# Mutating a nanobody against tubulin-specific chaperone A

Target, tubulin-specific chaperone A from leotiomyceta (possibly one domain): MAPSTPLSIATGAVQRLVKEEASYQREKKDQEQRLDKLSKETSDDENREYMLNQERKALEETEKLLPQLKQKINEAVAKLERLLVSLAFCIC

Starting nanobody: QVQLVESGGGLVQAGGSLRLSCAASGFTIENADIYWYRQAPGKEREWVAAIFYITGHIRYADSVKGRFTISRDNAKNTVYLQMNSLKPEDTAVYYCNVDGDDDDDGLVDYWGQGTQVTVSA

Co-folded model of the target and the binder:
């Protein structure tokens, strides 16, 4: 494999972090859909309440990851922008 | 020249365990996102597990959490999926997928040929 440049490394980091975020957003949507389905059941049995608690915990865990990931994306984009500005000054 | 080869599948009784391997050649997995997918007959391919390179996060589909473990060995350039407490509904062809760099300007998916896992009742 050819040696990576700083620009290609920074670009790859942004691309991978965005892919990871998309994965968590899909996971969140699936969890919300399951929660909505469980909340609309008319049964009041104990198994339903247990399943609701499990789904709420799963959603909460996923939601905690999203702000941390967004911060990492912002940092990676800022680094990429600095590299692009630096290259623009070198190209006349 | 670029190749992913899965192995370790087979027939196992419910409650049993299998360890799948995915050996990479022609590129290195060290700086890549790593995935396992599966496809049962007549069903769409579904995601099972991932290792995300940048963050180091490891994620699992809800249907396999607590039973499956994804890992990698960079020295052997190999990805693993340890499958415990197997159920008949885990029966599928399992595929590894690795996102590698593209010479042009993007990530390129590399896929293995798949390995069959069959779980009998």
């Amino acid at each position: 494999m050819a040696p990576s440049t700083p620009l290609s490394i920074a670009t790859g980091a942004v691309q991978r972090l965005v892919k990871e975020e998309a994965s968590y957003q899909r996971e969140k949507k699936d969890q919300e859909q399951r929660l909505d389905k469980l909340s609309k059941e008319t049964s009041d049995d104990e198994n339903r309440e247990y399943m609701l608690n499990q789904e709420r915990k799963a959603l909460e865990e996923t939601e905690k990851l999203l702000p941390q990931l967004k911060q990492k994306i912002n940092e990676a984009v800022a680094k990429l922008e600095r590299l692009l500005v630096s290259l623009a000054f070198c190209i006349c | 020249q670029v190749q992913l080869v899965e192995s370790g599948g087979g027939l196992v009784q419910a409650g049993g365990s299998l360890r799948l391997s995915c050996a990479a050649s022609g590129f290195t997995i060290e700086n890549a996102d790593i995935y396992w997918y599966r496809q049962a007959p007549g069903k769409e391919r579904e995601w099972v597990a991932a290792i995300f390179y940048i963050t180091g996060h490891i994620r699992y589909a809800d249907s396999v959490k607590g039973r499956f473990t994804i890992s990698r060995d960079n020295a052997k350039n190999t990805v693993y999926l340890q499958m415990n407490s197997l159920k008949p509904e885990d029966t599928a062809v399992y595929y590894c997928n690795v996102d590698g760099d593209d010479d042009d300007d993007g990530l390129v998916d590399y896929w293995g040929q798949g390995t069959q896992v069959t779980v009998s009742a």

The site is helical, with the target's charged Arg16, Lys19, Glu20 and Glu27 alongside its less polar Ala13, Leu17 and Tyr24. Numbering is sequential along each chain, not by an antibody scheme. All structures and outcomes are predictions, with no binding measurements behind them.

Each mutant is made from and compared with the template, the best design so far. Mutations are always in the nanobody.

## D105G/D109S

What happens when D105G/D109S removes two CDR3 aspartates?

Result: The mutant ranks better and becomes the template. The aspartates only graze target Gln15 and Lys19, and neither replacement makes a firm contact. In CDR2, however, Arg59 gains a hydrogen bond to target Thr62 and packing against target Leu65, so the benefit may be indirect.

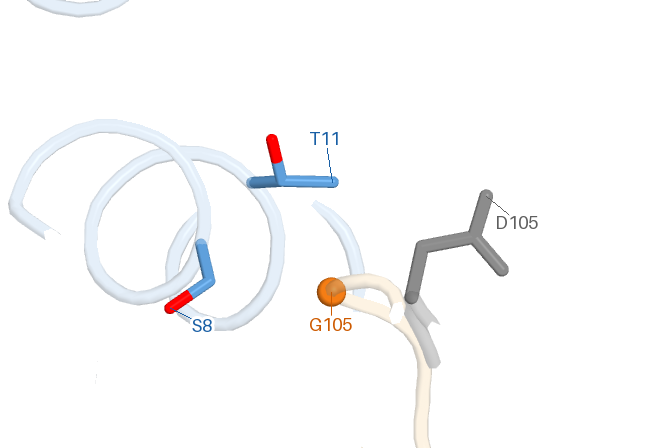
D105G near target Ser8 and Thr11, with the old binder overlaid on the new pose (old side chain gray, new orange, target blue). Only one of the repeated predictions is pictured each time, with dashes for its possible hydrogen bonds; a bond that most other predictions lack is treated as absent in the text.

## Y53Q/R59W/D99Q

How does Y53Q/R59W/D99Q, spanning CDR2 and CDR3, fare?

Result: It ranks worse, and the pose changes. Arg59's salt bridge to target Glu27 and Asp99's to target Lys19 disappear, as does Tyr53's packing against target Arg16. Trp59 lies against target Ile9, Gly12, Ala13 and Arg16 instead. The lost charge pairs may help orient the nanobody.

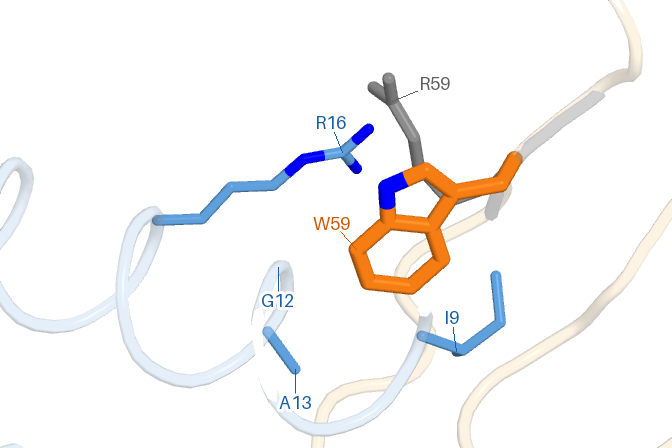
R59W with target Ile9, Gly12, Ala13 and Arg16, the old binder overlaid on the new pose.

## N31R/D99R/D101S

What follows when N31R/D99R/D101S makes CDR1 and CDR3 more positive?

Result: The design ranks far worse, with no reliable pose. In the template, Asn31's backbone hydrogen-bonds to target Arg16, while Asp99 and Asp101 pair with target Lys19 and Arg16. Removing acids and adding arginines probably turns attraction into repulsion.

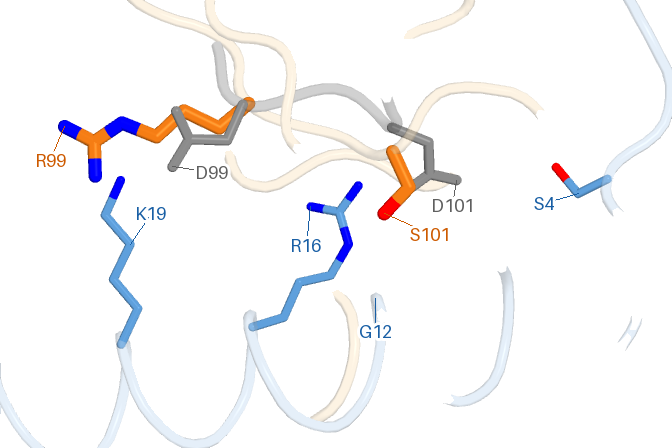
D99R/D101S overlaid on the earlier pose, with target Ser4, Gly12, Arg16 and Lys19.

## D33H/L107K

What does D33H/L107K do in CDR1 and CDR3?

Result: This pair ranks far worse, and the nanobody cannot be placed confidently. The template's Asp33 forms a salt bridge with target Arg16, and its Leu107 rests against target Gln15 and Arg16. Histidine lacks the negative charge, and lysine may repel that arginine.

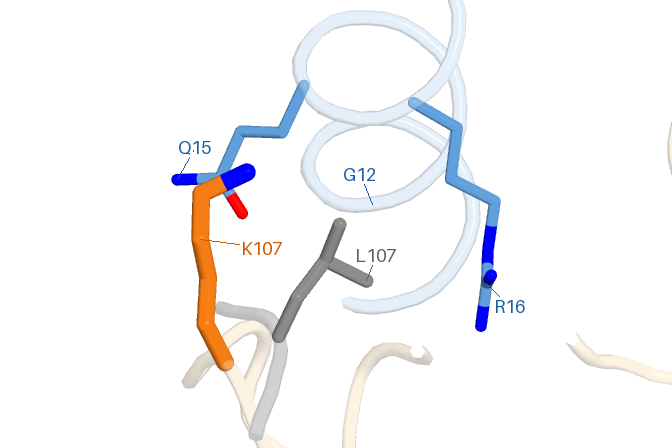
L107K overlaid on the earlier pose, with target Gly12, Gln15 and Arg16.

## D33N/F52M

Does D33N/F52M, in CDR1 and CDR2, change the ranking?

Result: The mutant ranks far worse, leaving the pose uncertain. Asparagine resembles Asp33 in shape but cannot form its salt bridge, while methionine replaces the ring lying against target Glu20. Either loss could be responsible.

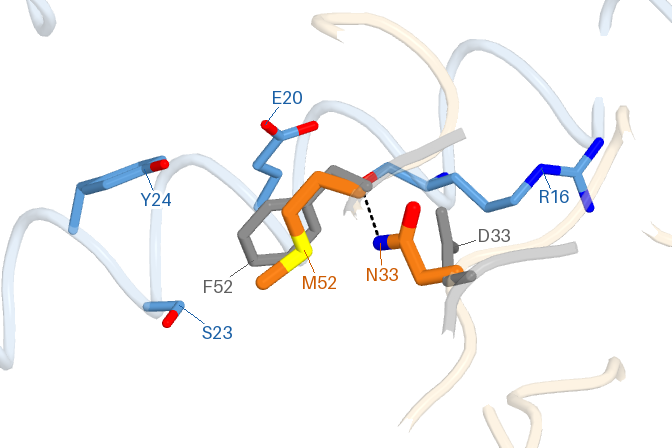
D33N/F52M with target Arg16, Glu20, Ser23 and Tyr24.

## D33Q/G106H

Where does D33Q/G106H rank?

Result: Worse than the template. Gln33 still lies against target Arg16, but a hydrogen bond to that residue's backbone replaces the salt bridge, probably a poor trade. His106 in CDR3 finds no lasting contact, and the binder's Arg59 loses its bond to target Thr62.

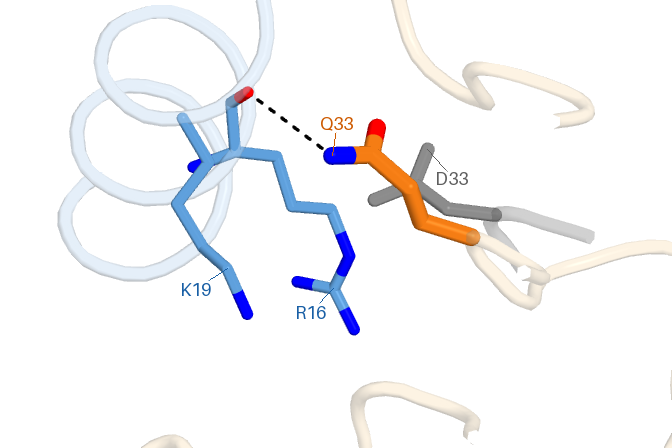
D33Q with target Arg16 and Lys19.

## F52Y/Y53F

What if F52Y/Y53F swaps two neighbouring CDR2 aromatics?

Result: The ranking is about the same, so the template stays. Tyr52 keeps the contact with target Glu20, adds target Tyr24 and hydrogen-bonds to target Ser23. Phe53 only brushes target Arg16, where Tyr53 packs in the template.

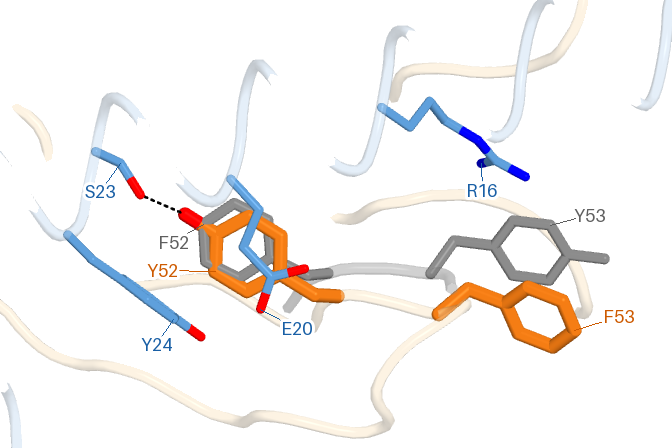
F52Y/Y53F with target Arg16, Glu20, Ser23 and Tyr24.

## G100P/L107I

How does the design respond to G100P/L107I in CDR3?

Result: It ranks about level, and neither mutation is kept. Pro100, like the glycine, hardly reaches target Arg16. Ile107 still packs against that arginine but loses leucine's packing and backbone hydrogen bond with target Gln15, suggesting that those contacts are dispensable.

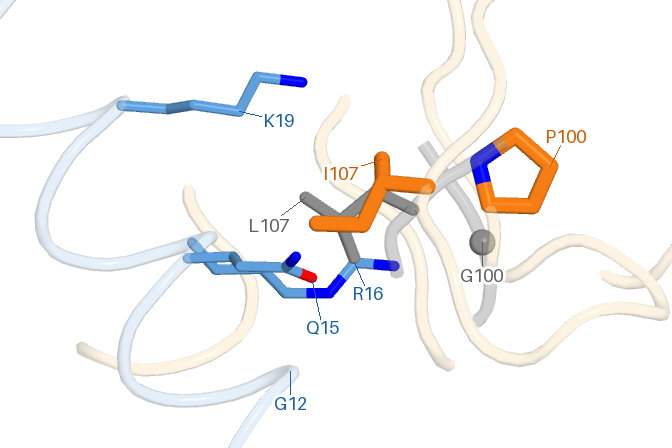
G100P/L107I with target Gly12, Gln15, Arg16 and Lys19.

## N31D/G106I

What comes of N31D/G106I, adding an acid to CDR1 and bulk to CDR3?

Result: A better ranking makes this the template. Asp31 retains the backbone hydrogen bond to target Arg16, and Ile106 merely skims target Thr11 and Gln15. Target Arg16 loses its packing with binder Tyr53 and its bond to binder Asp99's backbone. The contacts do not explain the gain, though extra negative charge may suit this basic patch.

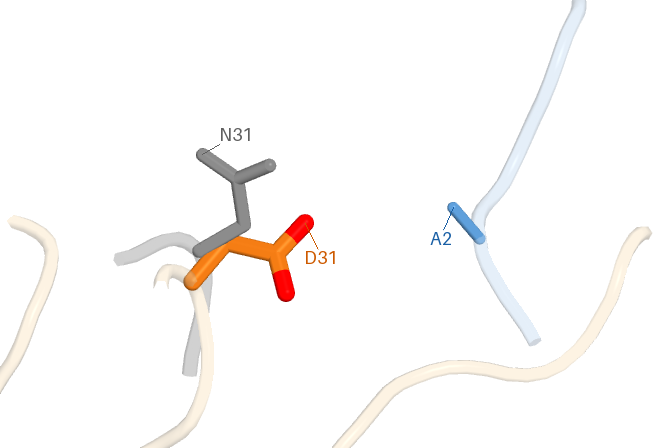
N31D with target Ala2.

## Y35D/F52N

What happens when Y35D/F52N replaces aromatics in CDR1 and CDR2?

Result: The mutant ranks far worse and has no dependable pose. In the template, Tyr35 scarcely meets target Lys19, whereas Phe52 sits against target Glu20 and Tyr24. Losing the latter ring is a plausible cause, though it is not isolated.

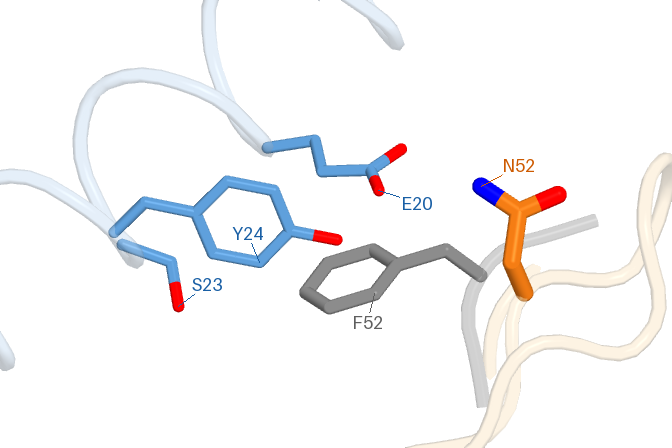
F52N overlaid on the earlier pose, with target Glu20, Ser23 and Tyr24.

## F52K/D103F/I106T

How does F52K/D103F/I106T compare with the template?

Result: It ranks far worse, and no trustworthy pose emerges. The template's Asp103 and Ile106 touch the target only lightly. Suspicion therefore falls on Lys52, whose flexible, charged chain offers target Tyr24 no flat face, although the CDR3 mutations may contribute.

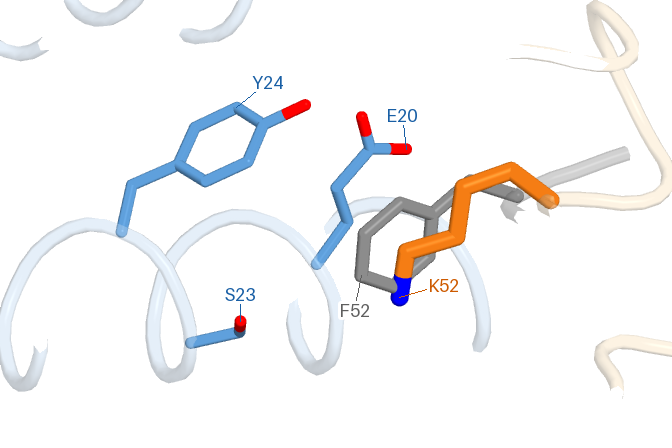
F52K overlaid on the earlier pose, with target Glu20, Ser23 and Tyr24.

## E30S/F52Y

What is the effect of E30S/F52Y?

Result: The ranking is essentially unchanged, and the template stays. Neither glutamate nor serine at CDR1 position 30 holds a contact. Tyr52 preserves the ring's packing and again hydrogen-bonds to target Ser23, with no evident net benefit.

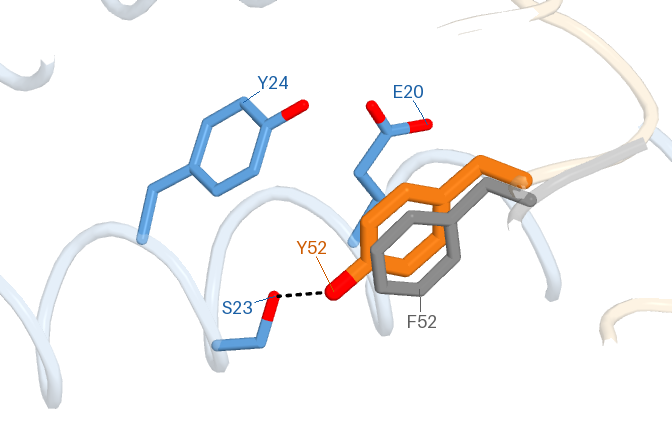
F52Y with target Glu20, Ser23 and Tyr24.

## F52Y/D101P/D104S

How does that tyrosine fare within F52Y/D101P/D104S?

Result: This mutant ranks better and becomes the template. Tyr52 bonds to target Ser23, Pro101 gives up a salt bridge to target Arg16, and position 104 remains peripheral. Binder Leu107 gains packing against target Gly12 but loses its bond to target Gln15. Since the earlier F52Y mutants rank level, the CDR3 mutations probably contribute, perhaps by reshaping the loop.

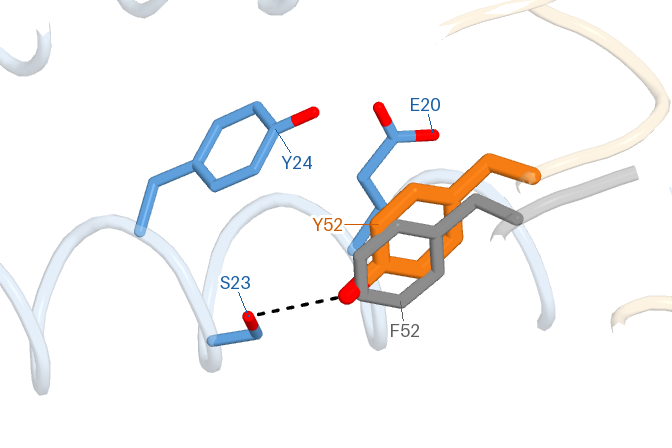
F52Y beside target Glu20, Ser23 and Tyr24.

## Y52T/I54S

What if Y52T/I54S shrinks two CDR2 side chains?

Result: The ranking is far worse, with the pose unresolved. Threonine removes the ring, and serine replaces Ile54, which nestles against target Ala13, Arg16 and Leu17. Small polar groups probably cannot cover this surface.

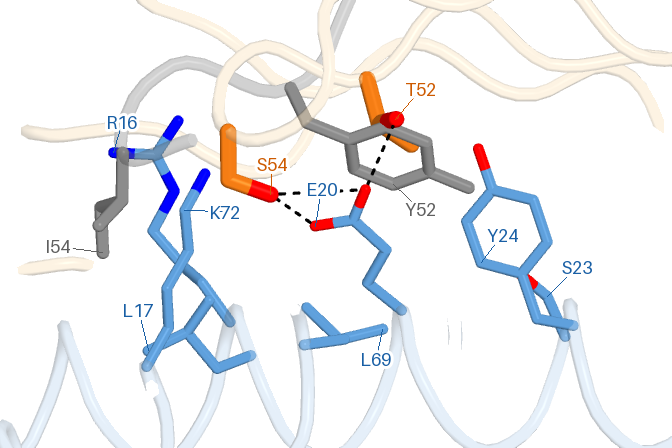
Y52T/I54S with target Arg16, Leu17, Glu20, Ser23, Tyr24, Leu69 and Lys72.

## H57R/S104D

Where does H57R/S104D, lengthening a CDR2 side chain and restoring a CDR3 acid, place?

Result: It ranks worse. Arg57 lies against target Tyr24 and Leu65 but lacks histidine's hydrogen bonds to target Glu20 and Tyr24. Asp104 stays peripheral, while framework contacts around target Glu27 and Gln31 rearrange.

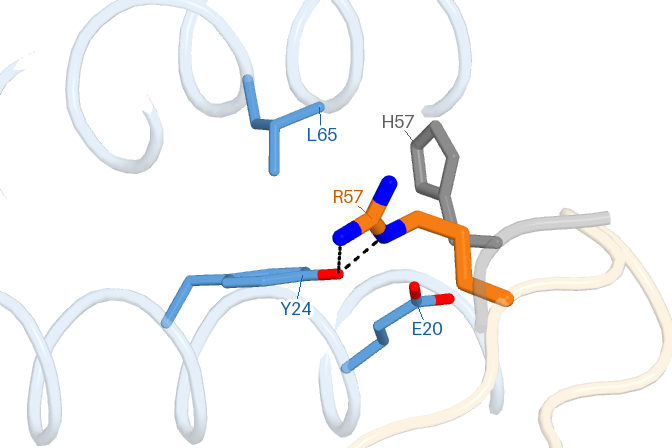
H57R with target Glu20, Tyr24 and Leu65.

## D31N/H57R

What does D31N/H57R, which restores the CDR1 asparagine, produce?

Result: The design ranks worse. Asn31 keeps the backbone bond to target Arg16. Arg57 hydrogen-bonds to target Gln68 instead of target Glu20 and Tyr24. Both H57R mutants lose those bonds, suggesting that compact histidine fits better, though neither tests it alone.

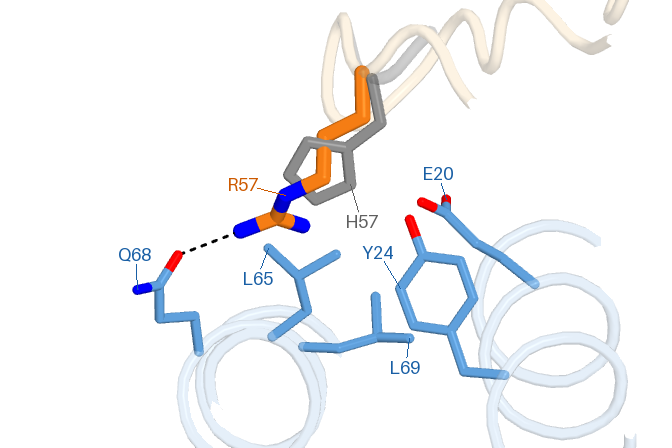
H57R with target Glu20, Tyr24, Leu65, Gln68 and Leu69.

## The final design

The best design carries N31D/F52Y/D101P/D104S/D105G/G106I/D109S. It ranks far better than the start and has a confidently predicted interface.

Final sequence: QVQLVESGGGLVQAGGSLRLSCAASGFTIEDADIYWYRQAPGKEREWVAAIYYITGHIRYADSVKGRFTISRDNAKNTVYLQMNSLKPEDTAVYYCNVDGPDDSGILVSYWGQGTQVTVSA

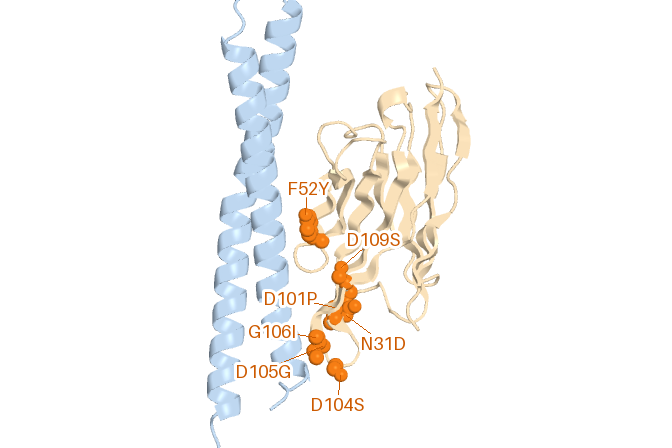
The final complex, target pale blue and binder pale orange, with side chains that differ from the start as orange spheres.

## What this target wants

The predictions favor acids facing the basic patch: binder Asp33 with target Arg16, and binder Asp99 with target Lys19. Nearby, an aliphatic side chain at binder position 107 suits target Arg16. Some acids are expendable, as those at binder positions 101, 104, 105 and 109 are all gone.

In CDR2, they favor phenylalanine or tyrosine at 52 against target Glu20 and Tyr24, hydrophobic Ile54 against target Ala13 and Leu17, and hydrogen bonds from binder Thr55 and His57 to target Glu20. Binder Arg59 and Asp62 add charge pairs with target Glu27 and Arg34.

The predictions disfavor neutralizing binder Asp33 or Asp99, adding positive charge near target Arg16, removing the ring at binder position 52, and putting arginine at 57. Every mutant combines mutations, so these single-position preferences remain inferences.